# Reshaping a nanobody against an arginine-rich methyltransferase surface

An arginine juts from the middle of the binding site, on a strand that carries two more, with helices and loops close by. The target is a methyltransferase type 12 domain-containing protein from Actinomycetes, and the binder is a 114-residue nanobody. All complexes here are modeled and all binding outcomes are predictions, not measurements.

Target sequence: MGARVVPARVRFAAGLVVTSPADRVLEVGCGPGAAAELICPRLRTGSLLAVDRSAVAVRRTTERNAGHVRAGVLRVRRSALADLVLPGGSLDVAFTVNVNLFWTGDPGPELAVLRAALAPGGVLHVLYEGPPPAAVTAGLQRHGWTVAPVSGTGGAGVTARPDAGGSADHRTP

Starting binder: QVQLVESGGGLVQVGGSLRLSCVVSGSIDDTYTMGWYRQAPGKRREMVADIDYIDIAYYAGSVKGRFTISRDNAKKTSYLQMNNVKPEDTGVYYCRLDEDKGYWGQGTQVTVSS

The predicted pose of the binder on its target:
């Protein structure tokens, strides 16, 4: 058993993300599963879906959180966000920590998945260890999201909500 | 490239049973999830069941207790055992594989008749 350091950015995210034990949460880019380890104990009727494109990340998150997986609180899935299939309105919160997709290209496809999956009043937190790249806010706003800055000990980012409008029916095919 | 082929669909009477199969071809990492989805006419495609790479299964409430998902990793095959079928189980059933990319099969029709 080696010592595990939970990065301050992960503690920041976990403290921000869960507002209710009933929250249905999506983590995009789960890495080694540190956020899941902090979030899952706070969920009762809620759930966490953790996704990552990396097979290594999925295995590490699953192994680190085996008890939460067996209890049914946590599901871990290998998937790119743009390919993720979720029921419409099935999420209360989605979040990322140190994920670069929101500023390195056009996040349109990814944001479409999130817009369809978020319930009314649901939020996206795009979080980093320091100030987010300016392109993050600009990209979210360009795709119809209302953005507010957020910061705290060890982390910063934005909280985004879909602009008022019709819900999208996210089905494939 | 990865391909999924469903089989086993058809006509089944209310209360009857049917077993669907999905065979995966191509090169894939072992950390995939296999799932079954269905789409009734005029409705959205919905999850029926999935099973992760450590063999933990999840079910839609409407099928829990009646359907069983399983997988055979050696054959790269997923099975959906449908028991005590109801008219609302009618639809096109799609196999889904989730790895880095997601893949769909072509679908197989299940029709429940009274």
């Amino acid at each position: 058993m080696g010592a595990r350091v939970v990065p301050a950015r992960v503690r920041f995210a976990a403290g921000l993300v869960v507002t209710s034990p009933a929250d249905r949460v999506l983590e995009v880019g789960c890495g080694p599963g540190a956020a899941a380890e902090l979030i899952c104990p706070r969920l009762r009727t809620g759930s966490l879906l953790a996704v990552d494109r990396s097979a290594v990340a999925v295995r590490r998150t699953t192994e680190r959180n085996a008890g939460h997986v067996r209890a049914g609180v946590l599901r871990v899935r290998r998937s790119a966000l743009a390919d993720l299939v979720l029921p419409g309105g099935s999420l209360d919160v989605a979040f990322t920590v140190n994920v670069n997709l929101f500023w390195t290209g056009d996040p349109g496809p990814e944001l479409a998945v999130l817009r369809a999956a978020l319930a009314p009043g649901g939020v996206l937190h795009v979080l980093y260890e320091g100030p987010p790249p300016a392109a993050v806010t600009a990209g979210l706003q360009r795709h119809g999201w209302t953005v507010a800055p957020v910061s705290g000990t060890g982390g910063a980012g934005v909280t985004a909500r879909p602009d008022a409008g019709g819900s999208a029916d996210h089905r494939t095919p | 490239q990865v391909q999924l082929v469903e089989s086993g669909g058809g006509l089944v009477q209310v209360g009857g049973s049917l077993r669907l199969s999905c065979v995966v071809s191509g090169s894939i990492d072992d950390t995939y999830t296999m799932g079954w989805y269905r789409q009734a006419p005029g409705k959205r495609r919905e999850m029926v069941a999935d099973i992760d790479y450590i063999d933990i299964a999840y079910y839609a409430g409407s099928v829990k207790g009646r359907f069983t998902i399983s997988r055979d990793n050696a054959k790269k095959t997923s099975y959906l055992q449908m028991n005590n079928v109801k008219p609302e189980d009618t639809g096109v059933y799609y196999c889904r594989l989730d790895e880095d990319k997601g893949y769909w099969g072509q679908g197989t029709q299940v029709t429940v008749s009274s």

Numbering is sequential along each chain, not an antibody scheme. The target's strand arginines are R75, R77 and R78, with R59 in a helix and R53 in a loop. At the start, binder D50 forms salt bridges with R75 and R77, E99 with R78, D29 with R59, and D100 with R53.

## E99S

E99S is made in CDR3, and the predicted outcome is a large improvement in binding. Serine gives up the glutamate's salt bridge and only grazes target R78, S79 and A80. Binder D29 switches from R59 to R78, T31 gains a hydrogen bond to R78, and the G102 backbone bonds to target D83, although packing on target T62 and V69 is lost. The smaller residue may free R78 for CDR1. E99S is carried forward.

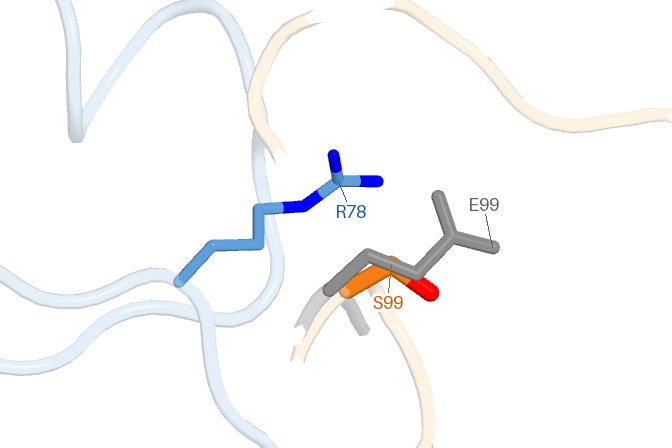
E99S beside target R78, with the old side chain gray, the new one orange and target residues blue. In every panel, a dashed line is a polar contact in that particular model; only those that persist from model to model count as bonds in the text.

## G102Q

Set against the best design so far, G102Q is predicted to bind far more weakly. The CDR3 glycine hydrogen-bonds to target D83 through its backbone, whereas the variant has no reliable binding pose. This spot may need glycine's flexibility or small size.

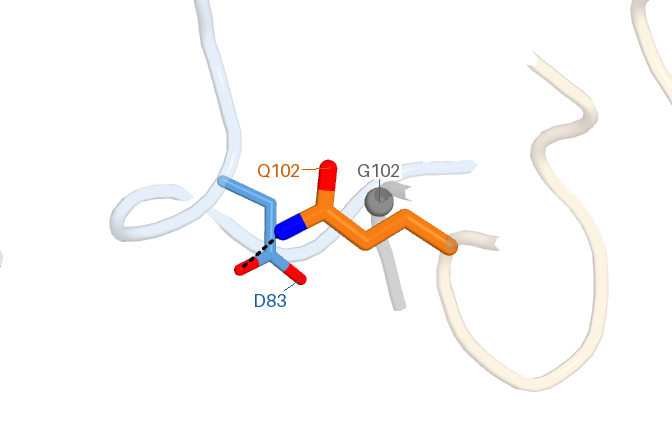
G102Q beside target D83.

## T31I

The T31I variant shows essentially unchanged predicted binding. In CDR1, isoleucine keeps the packing on target A55 and R59, adds V58, and bonds to R78 through its backbone, having no hydroxyl. Binder Y53 loses its packing on V58 and R59, so gains and losses may cancel. T31 stays.

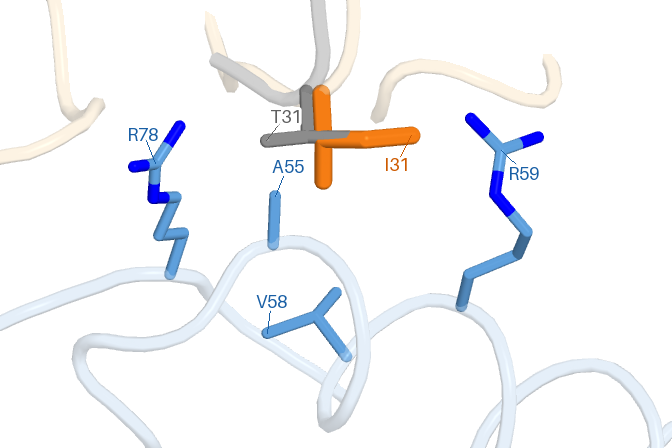
T31I with target A55, V58, R59 and R78.

## T31I/Y58F

T31I/Y58F appears neutral in the predictions. I31 behaves as before, and in CDR2 F58 rests on target R75 as tyrosine does, suggesting the hydroxyl is dispensable. Binder T33 gains packing on R77, while Y53 shifts from V58 and R59 to T62, joined by I54. The G102 bond to D83 disappears. Neither replacement is kept.

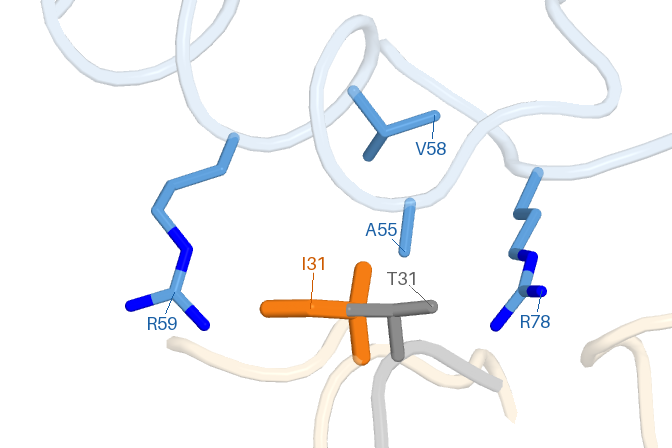
T31I, from the paired variant, with target A55, V58, R59 and R78.

## Y53F/Y58K

Y53F/Y58K is introduced in CDR2, and predicted binding declines steeply. The tyrosines lie against target V58 and R59, and against R75, respectively; the variant finds no dependable pose. Lysine could be repelled by R75, but its effect cannot be separated from the hydroxyl lost at binder position 53.

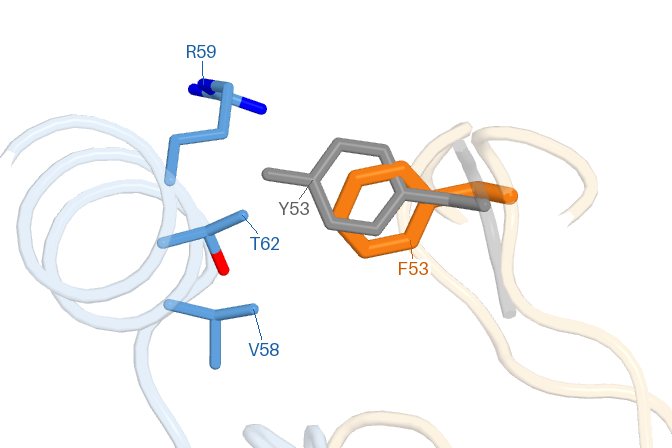
Y53F overlaid on the earlier pose, with target V58, R59 and T62.

## D100S

Compared with the best design so far, D100S is indistinguishable in predicted binding. By now this CDR3 aspartate only brushes target R53, R78, A80 and D83, and serine does likewise. Its charge seems to matter little, and D100 stays.

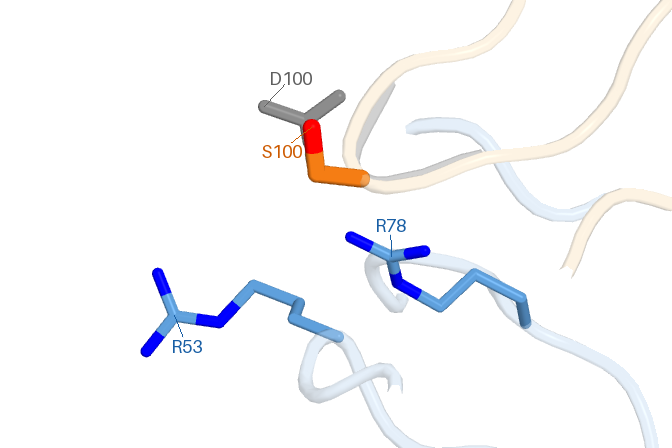
D100S with target R53 and R78.

## Y53R/Y58S

The Y53R/Y58S variant shows greatly reduced predicted binding. The rings that cover target V58, R59 and R75 are gone, and no convincing pose emerges. Arginine brings like charge toward R59, while serine offers R75 little surface; either could be responsible.

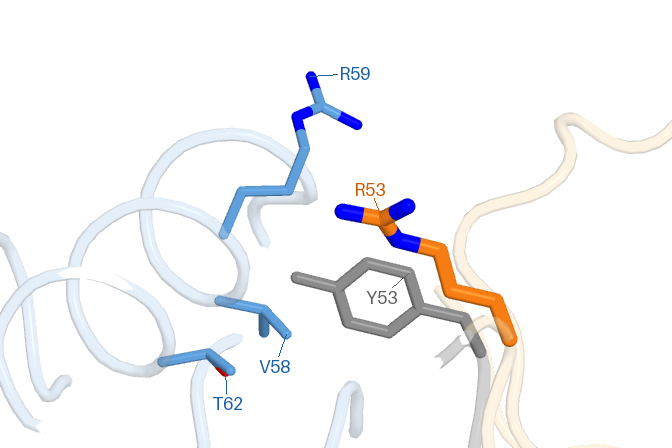
Y53R overlaid on the earlier pose, with target V58, R59 and T62.

## S99D

S99D appears to compromise predicted binding severely. Aspartate packs on target R78, which serine only grazes, but forms no salt bridge, and binder G102 loses its bond to D83. These contacts hardly explain so large a drop. Still, both acids fare worse than serine here, despite the neighboring arginine.

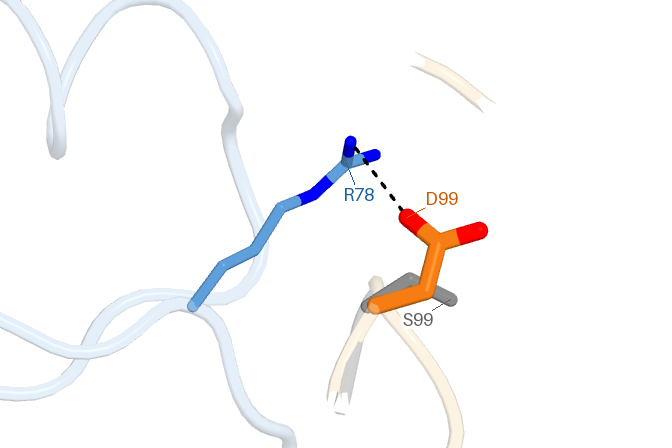
S99D beside target R78.

## D98T

D98T is made in CDR3, and the computed outcome is a large gain in binding. Aspartate makes only glancing contact with target R77, R78 and S79. Threonine hydrogen-bonds to the R78 backbone and packs on S79. Binder T33 also bonds to that backbone, and both T33 and D50 pack on R77, although D50 loses its salt bridge with R75. A small neutral hydroxyl residue seems to let the binder settle against the strand. D98T joins E99S.

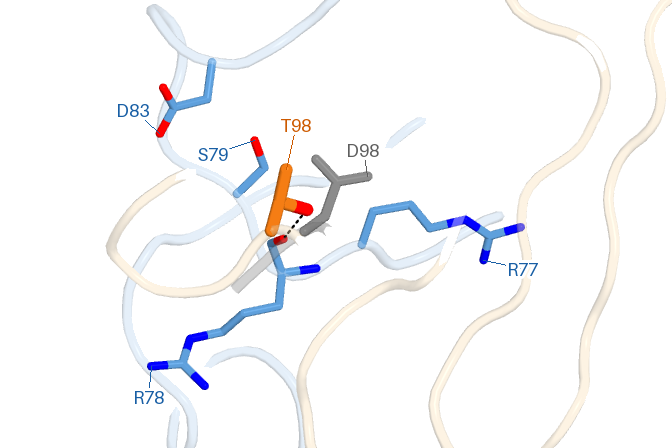
D98T with target R77, R78, S79 and D83.

## D30P/S99R

Against the new best design so far, D30P/S99R is far inferior in predicted binding. Binder D30 in CDR1 lightly touches target R59, and S99 now packs on R78; the variant has no settled pose. Proline may distort CDR1, or arginine may crowd and repel R78.

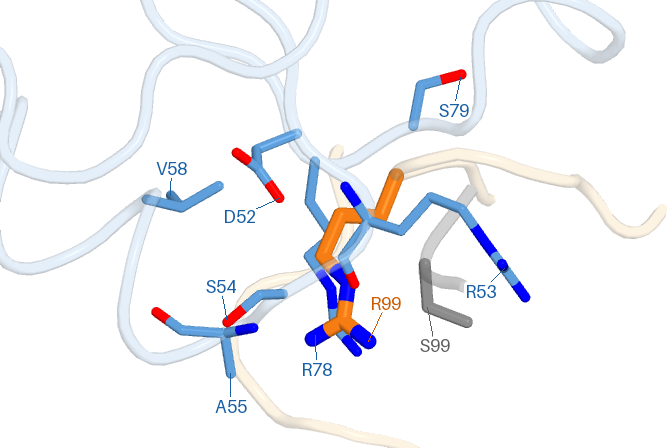
S99R overlaid on the earlier pose, with target D52, R53, S54, A55, V58, R78 and S79.

## D29E/Y58R

The D29E/Y58R variant shows much weaker predicted binding. Binder D29 pairs with target R78 and Y58 rests on R75, but the variant cannot be placed reliably. Glutamate keeps the charge with a longer reach, while arginine sets a positive group beside R75. The loss cannot be assigned to either alone.

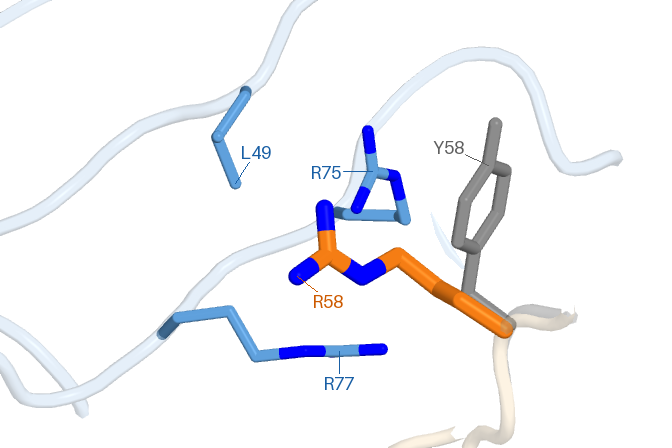
Y58R overlaid on the earlier pose, with target L49, R75 and R77.

## T31I with T98 in place

On this background, T31I appears to weaken predicted binding sharply. Isoleucine again adds target V58 and bonds to R78 through its backbone. This time, binder T33 loses its bond to the R78 backbone, and D50 and D52 lose their packing on R77. The extra bulk, tolerated earlier, may disturb the closer fit that accompanies T98.

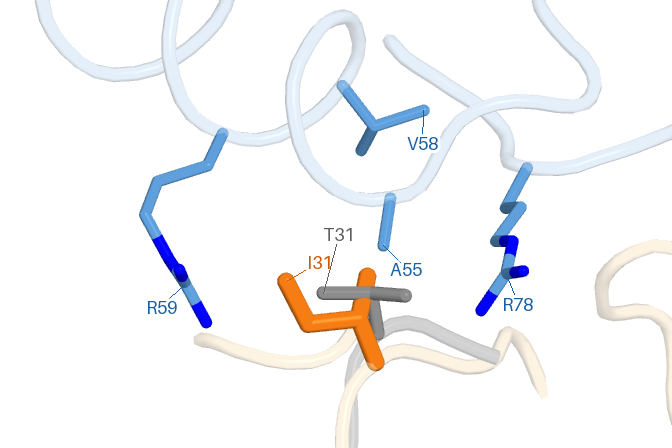
T31I with target A55, V58, R59 and R78.

## T33D

T33D is introduced in CDR1, and the predicted outcome is a large decline. Threonine packs on target R77 and hydrogen-bonds to the R78 backbone, while the aspartate variant lacks a credible pose. A carboxylate can neither donate a hydrogen bond nor mimic threonine's methyl group, which may outweigh any attraction to the arginines.

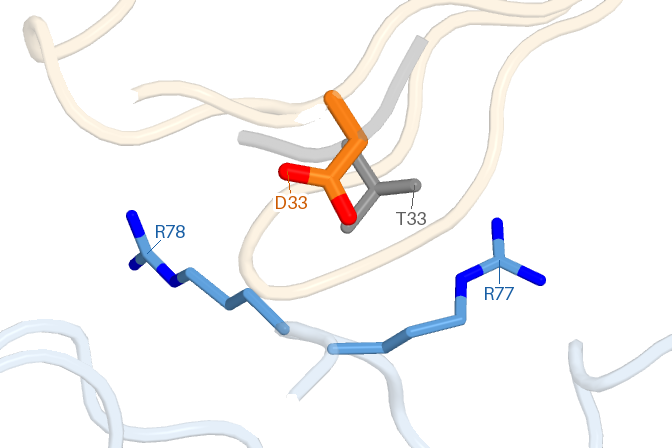
T33D with target R77 and R78.

## I51P

Set beside the best design so far, I51P is predicted to bind far worse. This CDR2 isoleucine scarcely meets target R77, yet the variant has no trustworthy pose. Proline may distort the backbone between binder D50 and D52, both of which contact R77.

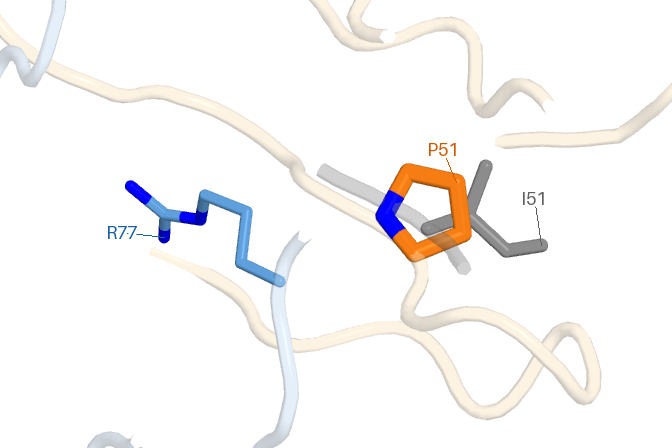
I51P beside target R77.

## T31I/D50S

The T31I/D50S variant shows a large loss of predicted binding. It removes the T31 hydroxyl near target R78 and the CDR2 acid that pairs with R77, and no clear pose results. T31I alone is already costly on this background, so the share due to D50S is unknown.

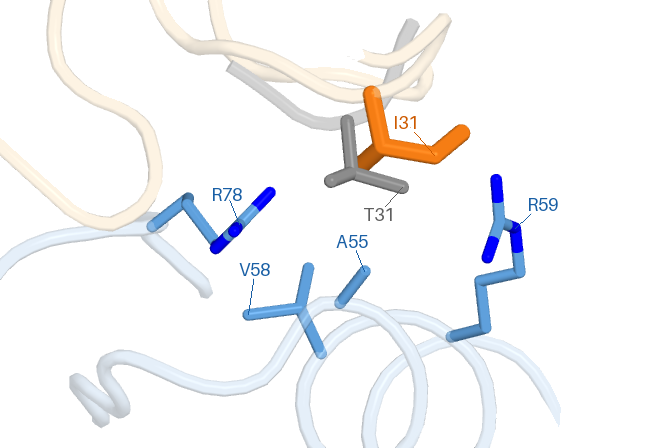
T31I overlaid on the earlier pose, with target A55, V58, R59 and R78.

## I56Q/Y58F

I56Q/Y58F appears to boost predicted binding. In CDR2, glutamine keeps the isoleucine's packing on target V69 and its backbone bond to R77. It adds hydrogen bonds to R77 and to the backbones of V69 and L74, plus packing on R75. F58 preserves the ring on R75. An amide that both donates and accepts hydrogen bonds plausibly suits this spot, though I56Q is not tested alone. Both replacements are carried forward.

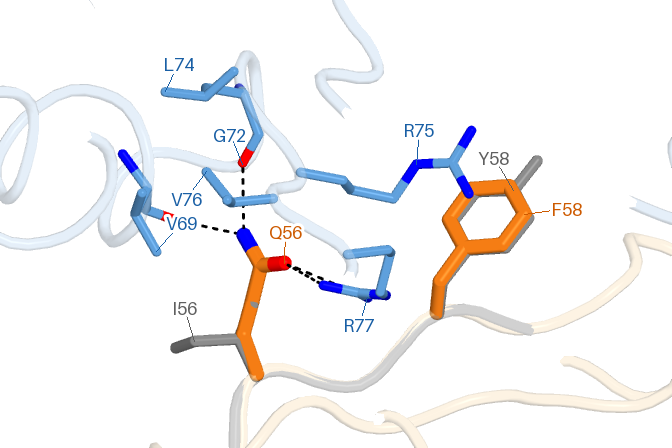
I56Q/Y58F with target V69, G72, L74, R75, V76 and R77.

## T98D

T98D restores the original aspartate, and predicted binding falls steeply. The acid gains a salt bridge with target R77 but gives up the R78 backbone bond and the packing on S79. Binder T33 loses its hold on R77 and R78, and the T31 contacts rearrange. The salt bridge seems a poor trade for close contact with the strand.

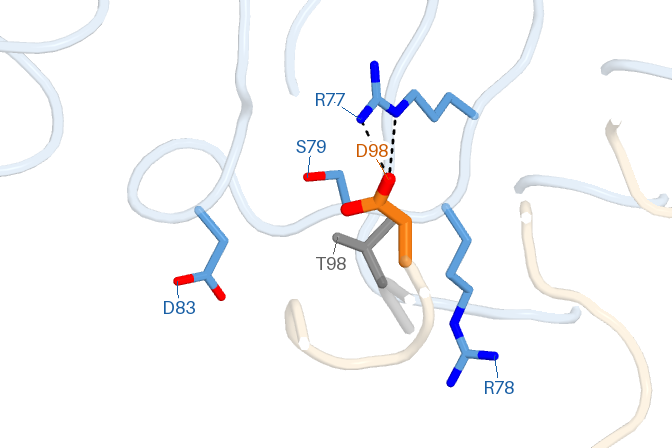
T98D with target R77, R78, S79 and D83.

## Y53G

Compared with the best design so far, Y53G is far inferior in predicted binding. Tyrosine covers target V58 and R59, whereas glycine keeps no consistent contact. Losing the ring probably uncovers the helix and may also loosen CDR2.

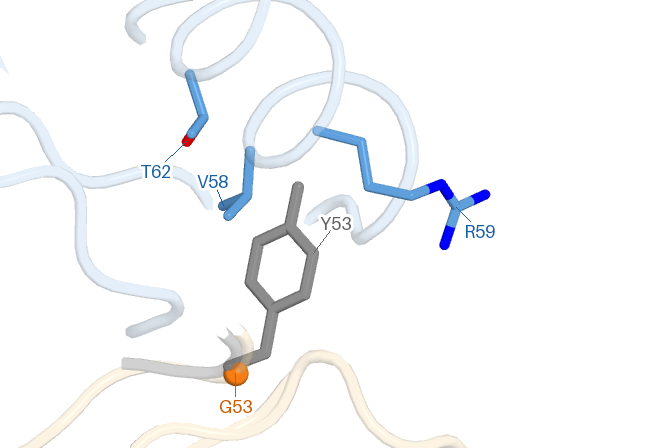
Y53G with target V58, R59 and T62.

## What this target wants from a binder

The best design overall carries I56Q/Y58F/D98T/E99S. It is predicted to bind far better than the start, through a confidently modeled interface.

Final binder: QVQLVESGGGLVQVGGSLRLSCVVSGSIDDTYTMGWYRQAPGKRREMVADIDYIDQAFYAGSVKGRFTISRDNAKKTSYLQMNNVKPEDTGVYYCRLTSDKGYWGQGTQVTVSS

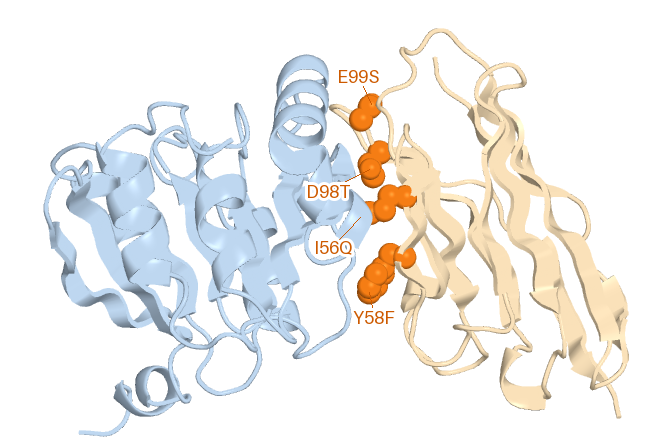
The final complex, with the target pale blue, the binder pale orange and the side chains that differ from the start as orange spheres.

The predictions favor small, neutral hydroxyl residues along the target's R77–S79 stretch. Binder T33 and T98 bond to the R78 backbone, T31 bonds to R78, and S99 packs against it. Acids appear in particular places: D29 pairs with target R78, D30 with R59, and D50 and D52 with R77.

In CDR2, the favored design has tyrosine at 53 against the helix, glutamine at 56 reaching the V69 and L74 backbones, and an aromatic ring at 58 on R75. At the edge, binder R96 and G102 hold target D83, and framework Y37 and W104 pack on V85. Position 100 tolerates serine.

The predictions disfavor acids at binder positions 33, 98 and 99, proline at 51, glycine at 53, glutamine at 102, and isoleucine at 31 once T98 is present. Added positive charges also fare badly, although each comes with a second replacement. On this arginine-rich surface, close packing and hydrogen bonds to the target's backbone appear to matter more than extra negative charge.